# Reviewing a minibinder against a Georgenia STAS domain protein

The target is a STAS domain-containing protein from Georgenia, possibly a single domain of it. Its site is a strand available for backbone pairing, flanked by helices and loops.

Target sequence: MTHLPQHGLQPGDSAAATRDAVAVLLSNARTRLVVSGRIDRDMDSELAVAVQECVAAGAPVDVDARTVRLMDSAGVVRLRRLAGVLPTRVIQPPDTMRFVLSVTGLDHQLEILDQCPPFPE

Starting binder, 69 residues: PSEDEVEIIIIMKFPLAPLRSARYGEGEPPQLYVRVKLEAPKESAEEIVEEVIEAIEEAVEELRRRLRQ

Backbone model:
Amino acid sequence: MTHLPQHGLQPGDSAAATRDAVAVLLSNARTRLVVSGRIDRDMDSELAVAVQECVAAGAPVDVDARTVRLMDSAGVVRLRRLAGVLPTRVIQPPDTMRFVLSVTGLDHQLEILDQCPPFPE
Amino acid sequence: PSEDEVEIIIIMKFPLAPLRSARYGEGEPPQLYVRVKLEAPKESAEEIVEEVIEAIEEAVEELRRRLRQ
Repeated sequence: MTHLPQHGLQPGDSAAATRDAVAVLLSNARTRLVVSGRIDRDMDSELAVAVQECVAAGAPVDVDARTVRLMDSAGVVRLRRLAGVLPTRVIQPPDTMRFVLSVTGLDHQLEILDQCPPFPE
Repeated sequence: PSEDEVEIIIIMKFPLAPLRSARYGEGEPPQLYVRVKLEAPKESAEEIVEEVIEAIEEAVEELRRRLRQ
């Protein structure tokens, strides 16, 4: 039988604030798709659900990519499908993502924003 | 949702650390999928996303701590 540790843990007991997350904020005007971490094969099921929600809503999509760490070919496929169906803008992608968008030509299918517009604008 | 509300869908995945018990089979470590759907006022939506993500992270860390017992 094991006693539970005393509550009140220090912040140092948790992993560094690293997260892989997808959030979809659905409004009548614009949808904001927030991706933190990876746009890649490992997150494809989460991205698929999020993209399905965006498509079902039918509004233009702003992809908040400010905290994306990496993107691979599976992520390119997912974003290309989104941009092929809905007007899509990408908010402040990091240089590594911007490079992938350029070499794949995906930057011709969506708009890159250098400023984050207020949601839901 | 109404004109003043937005629907928020948060999707996160957390790998669980190897457990003390060797109950899991070979292969990849277990994954915890978290999917939250809620409605919130438009003006609060981004704050609520951040608060909910933080709450999920705290709950997962508590779960990890309990599984290490």

The binder's first strand pairs with target V22, V24 and L26, while its helix lies against target R19, L25, R32 and F119. All structures and outcomes here are computed, not measured, and real binding may differ.

## I53->M

The predicted affinity conferred by I53->M exceeds that of the starting design, so this mutant becomes the running best. Both side chains rest against target R19 from the binder's helix, and binder I11 loses contact with target A50. Flexible methionine may fit the arginine better, though the contacts do not show why.

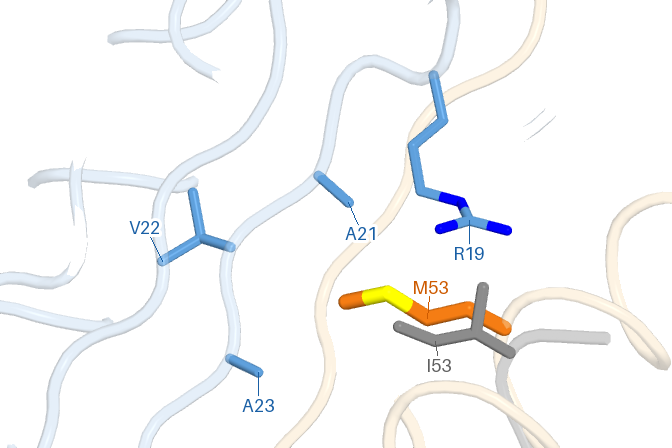
I53->M beside target R19, A21, V22 and A23, with the old side chain gray, the new one orange and target residues blue. The close-ups each come from a single predicted structure, whose polar contacts are dashed; the text follows the consensus of the predictions, so the two can differ.

## I9->A

In this binder, I9->A is predicted to leave binding about the same. Alanine keeps the strand's backbone hydrogen bond to target V24 but no longer reaches target E53, suggesting that this side-chain contact matters little. Isoleucine stays.

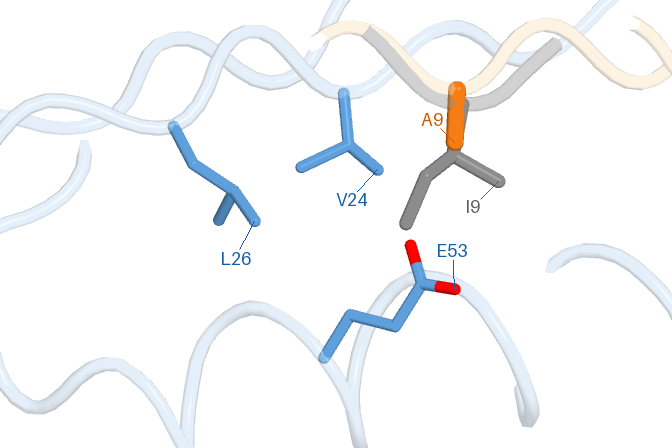
I9->A near target V24, L26 and E53.

## E57->K

Here is the call for E57->K: predicted binding is sharply down. Glutamate on the binder's helix forms a salt bridge with target R19, whereas the mutant cannot be placed reliably. Repulsion between lysine and arginine is a likely cause.

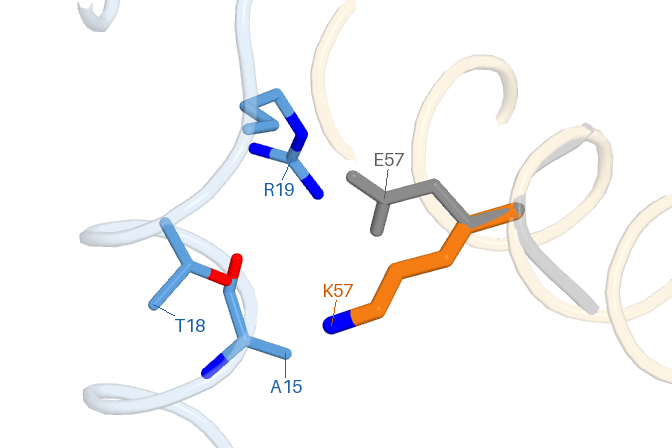
E57->K overlaid on the earlier pose, near target A15, T18 and R19.

## M53->H

The binding outlook for M53->H is predicted to be strongly negative. Methionine lies along target R19, but histidine yields no dependable complex. A rigid, polar ring probably fits this spot less well than either aliphatic side chain.

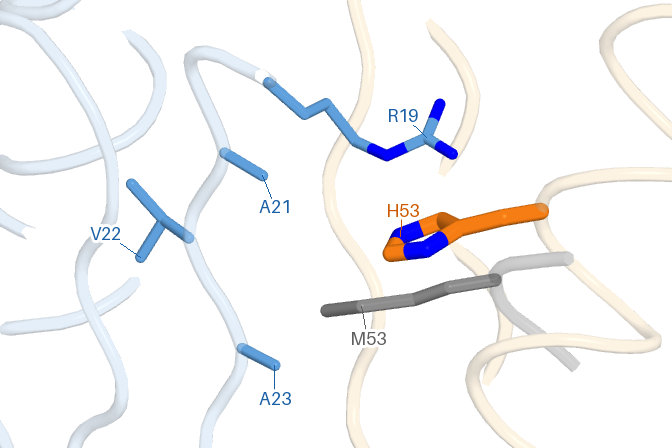
M53->H beside target R19, A21, V22 and A23.

## I9->T + I11->D + E46->G

The modelled affinity of I9->T + I11->D + E46->G falls far behind that of the running best, and its binding mode is uncertain. Binder I9 and I11 belong to the paired strand, and binder E46 bridges to target R32. Aspartate at 11 may repel target E46, and glycine may loosen the helix, but neither effect is isolated.

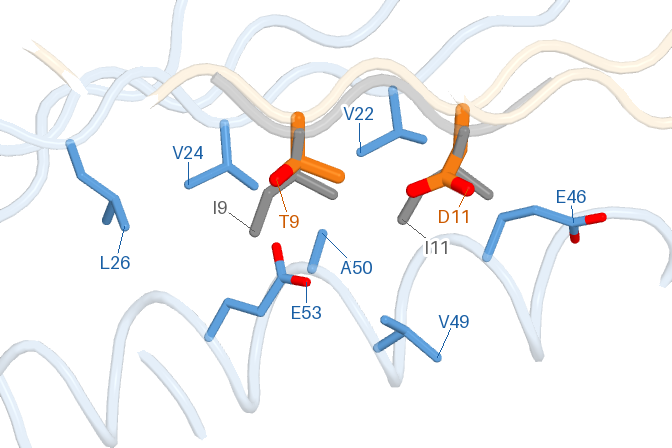
I11->D and I9->T near target V22, V24, E46 and E53.

## I8->Q

In this binder, I8->Q is expected to reduce binding greatly. This strand isoleucine only grazes target V24 and L25, yet the mutant has no trustworthy placement. Contacts do not explain the loss; a hydrophobic residue here may support the binder's fold.

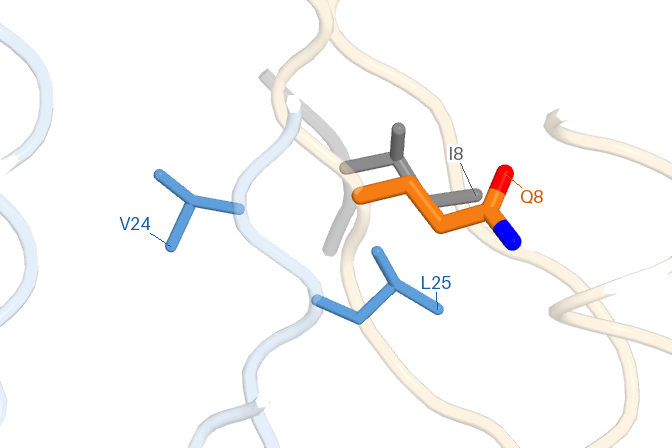
I8->Q beside target V24 and L25.

## I11->T

For I11->T, predicted binding is up, and the edit is kept. Threonine retains the backbone bond to target V22 and contact with target E46, but leaves target V49. Binder E57 also gains contact with target A15. A branched, strand-friendly side chain that is polar but uncharged may suit this acidic neighborhood.

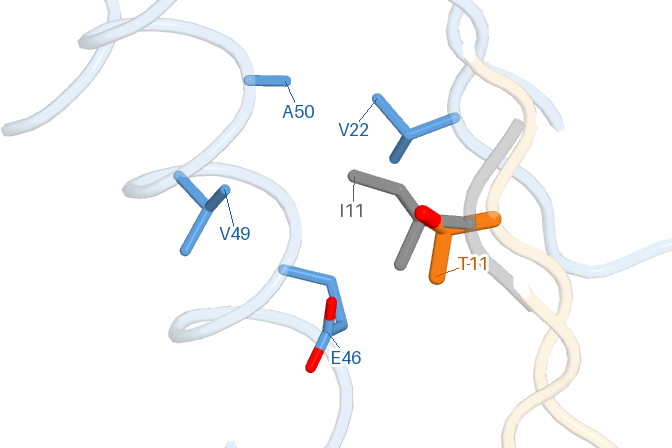
I11->T near target V22, E46, V49 and A50.

## E50->Y

The computed binding outlook for E50->Y is negative. This helix position trades a salt bridge with target R19 for a hydrogen bond to target D64. Binder K13 gains a bond to the backbone of target D42, while binder E57 leaves target A15. The new bonds apparently do not repay the losses.

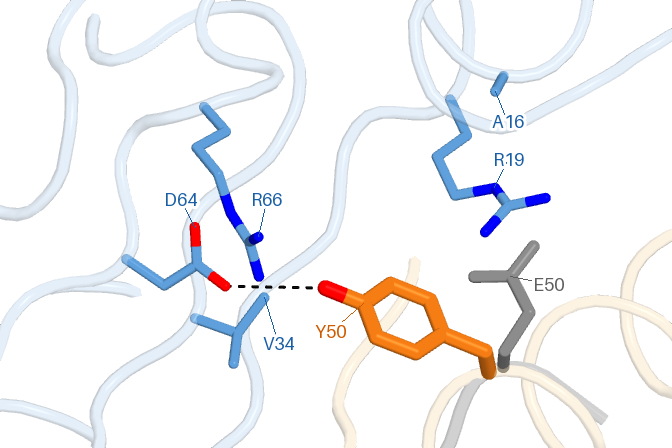
E50->Y near target R19, D64 and R66.

## I9->T + M12->G + E57->D

The predicted affinity of I9->T + M12->G + E57->D trails that of the running best by a wide margin. Threonine still pairs with target V24 and aspartate still bridges to target R19. Glycine, however, gives up methionine's packing against target R19 and A21, and binder E50 loses its salt bridge. These losses may outweigh new contacts from binder K13 and F14, though no single edit can be blamed.

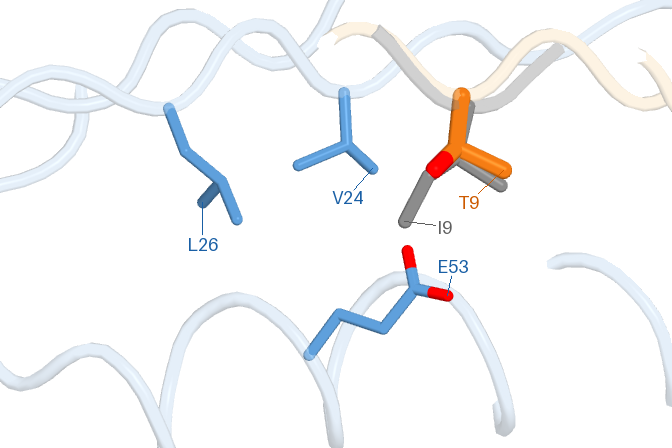
I9->T near target V24, L26 and E53.

## M12->D + K13->Y

In this binder, M12->D + K13->Y severely reduces predicted binding, leaving no reliable pose. In the running best, M12 covers target R19 and A21, and K13 pairs with the backbone of target D20 and bridges to target D40. Removing both hydrophobic packing and a complementary charge plausibly unseats this end of the strand.

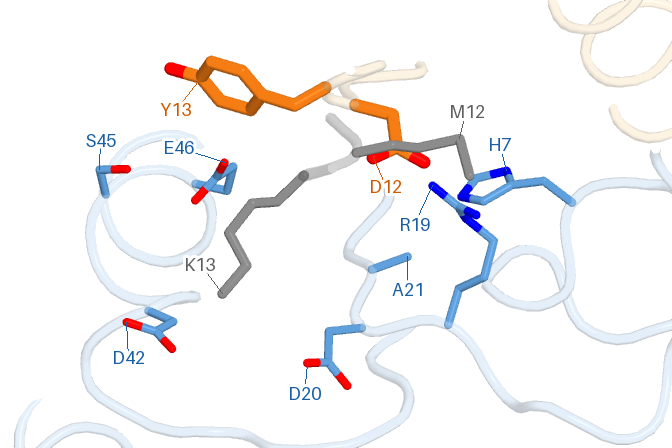
K13->Y and M12->D near target R19, D20, A21 and D42.

## K13->R + E50->K

The call for K13->R + E50->K is that predicted binding is roughly flat, and neither edit is kept. Arginine retains the bridge to target D40 and adds one to target D20. It also bonds to the backbone of target R38, close to that residue's like charge. Lysine at 50 loses the bridge to target R19, so gains and losses may cancel.

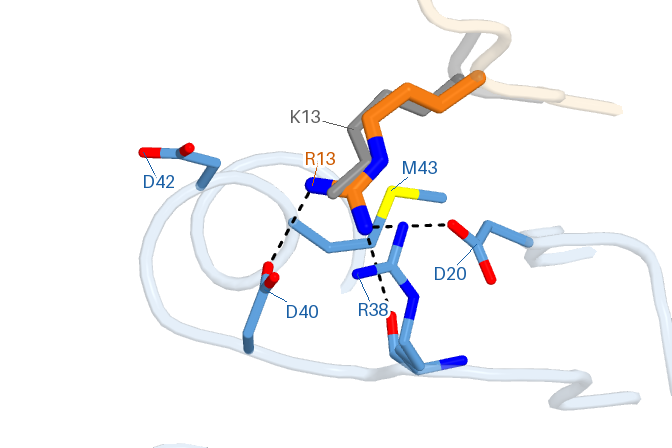
K13->R among target D20, R38, D40 and M43.

## M12->I + A45->R + E57->M

The modelled outlook for M12->I + A45->R + E57->M is strongly negative, with no credible docking. The edits alter the strand's packing residue at target R19 and A21, put a bulky charge where alanine meets target F119, and remove an acid paired with target R19. Any of these could contribute.

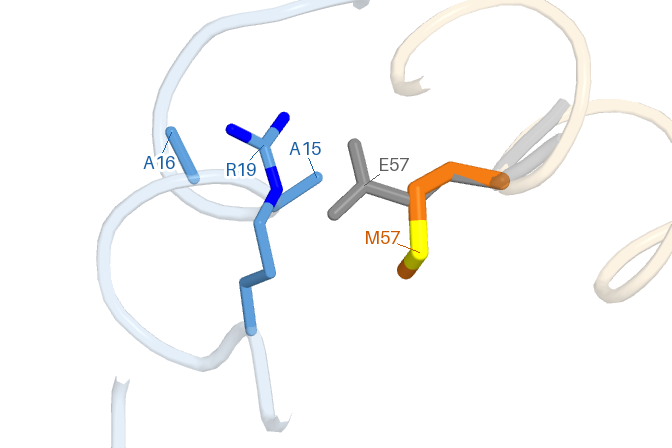
E57->M overlaid on the earlier pose, near target A15, A16 and R19.

## E7->Y + I9->V + E57->K

The expected affinity of E7->Y + I9->V + E57->K lies far below that of the running best. Binder E7 and I9 pair with target L26 and V24, but the mutant's pose is unresolved. E57->K is damaging alone, so reversing the charge beside target R19 may be explanation enough.

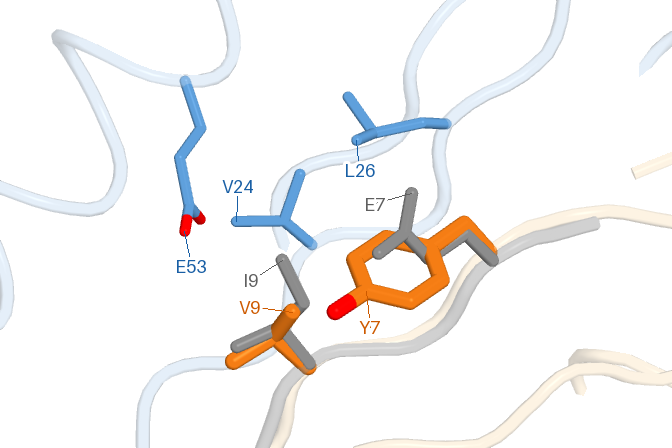
I9->V and E7->Y near target V24, L26 and E53.

## E46->V

In this binder, E46->V makes little difference to predicted binding and is not adopted. Valine keeps the helix in contact with target F119 without the salt bridge to target R32, which suggests that the bridge is dispensable.

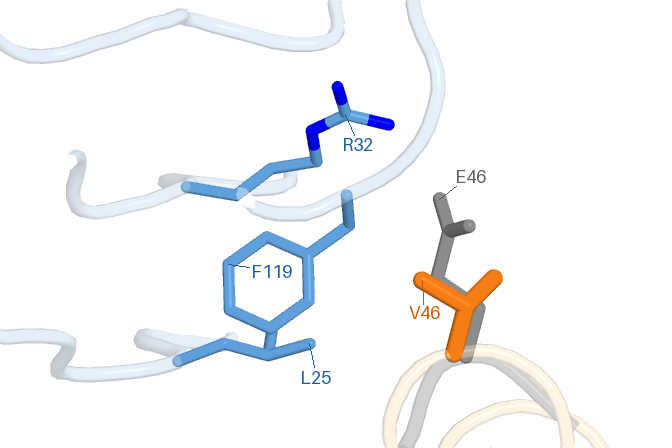
Binder E46->V near target L25, R32 and F119.

## V6->A + E7->K + I10->L

For V6->A + E7->K + I10->L, computed binding is up, and all three strand edits carry forward. Alanine keeps contact with target F119 but releases target L26 and S27, and binder K42 now meets that serine. Lysine preserves the pairing with target L26. Leucine settles against target A23, which isoleucine only brushes. Better packing may be responsible, but the credit cannot be divided.

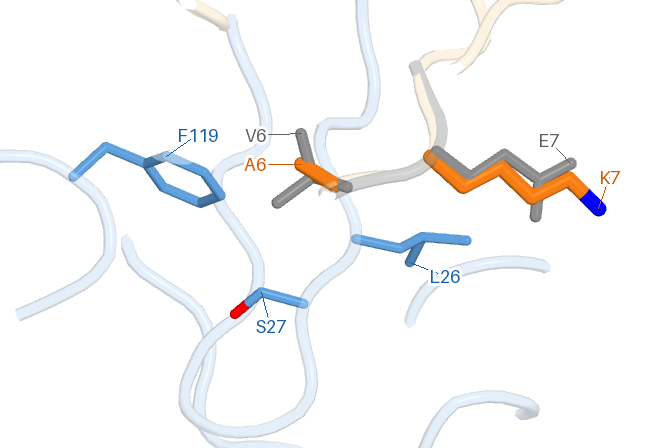
E7->K and V6->A near target L26, S27 and F119.

## E46->S + M53->Q

The predicted binding outlook for E46->S + M53->Q is negative. Serine loses the bridge to target R32 and most contact with target F119, while glutamine stays against target R19 and adds a hydrogen bond. Since valine is tolerated at binder position 46, reduced nonpolar packing at either position is a likelier cause than the missing bridge.

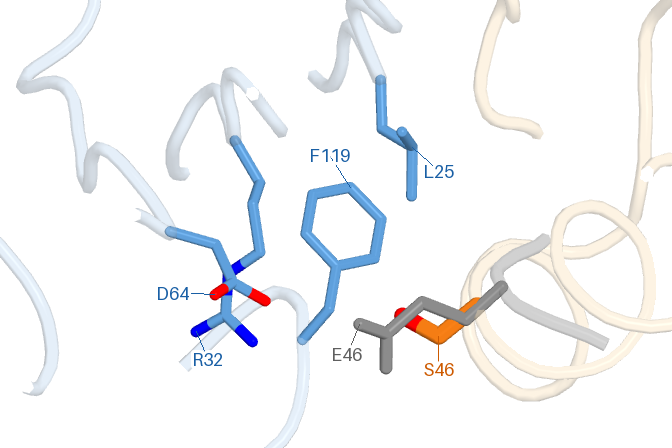
Binder E46->S near target L25, R32, D64 and F119.

## Q31->P + Y33->V

The predicted affinity of Q31->P + Y33->V exceeds that of the running best, and both edits are kept. Neither loop residue at 31 holds a target contact. On the second strand, valine drops tyrosine's bond to the backbone of target D42 and most contact with target E46. Binder K13 picks up both, and binder M12 regains target A21, though binder R35 loses its bridge to target E46. Valine may make room, or proline may stiffen the loop.

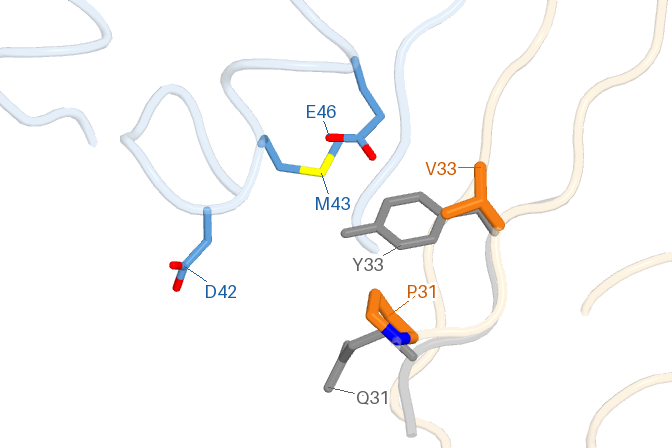
Y33->V and Q31->P with target D42, M43 and E46.

## The resulting design

The overall best carries V6->A + E7->K + I10->L + I11->T + Q31->P + Y33->V + I53->M. It is predicted to bind far better than the start, with a confidently modelled interface.

Final binder: PSEDEAKIILTMKFPLAPLRSARYGEGEPPPLVVRVKLEAPKESAEEIVEEVMEAIEEAVEELRRRLRQ

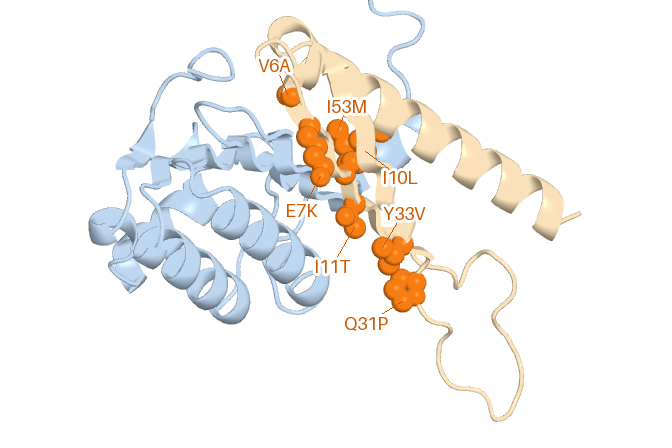
The final complex, with the target pale blue, the binder pale orange and side chains that differ from the start as orange spheres.

## What this target wants

The predictions favor a binder strand whose positions 7, 9, 11 and 13 pair with the backbone of target L26, V24, V22 and D20. Along it, they favor hydrophobic residues at 8 and 12, threonine at 11, and a positive side chain at 13 facing the target's acids. Position 9 tolerates alanine. Alanine at 6, lysine at 7, leucine at 10, proline at 31 and valine at 33 are supported only in combination.

On the binder's helix, the predictions favor surrounding target R19 with methionine at 53 and glutamate at 57, with glutamate at 50 a less certain need. At binder position 46, packing against target F119 appears to matter more than charge.

The clearest edits to avoid are lysine at 57, histidine at 53, glutamine at 8 and, less severely, tyrosine at 50. Every mutant replacing binder M12 is also predicted to bind far worse, although each carries other edits.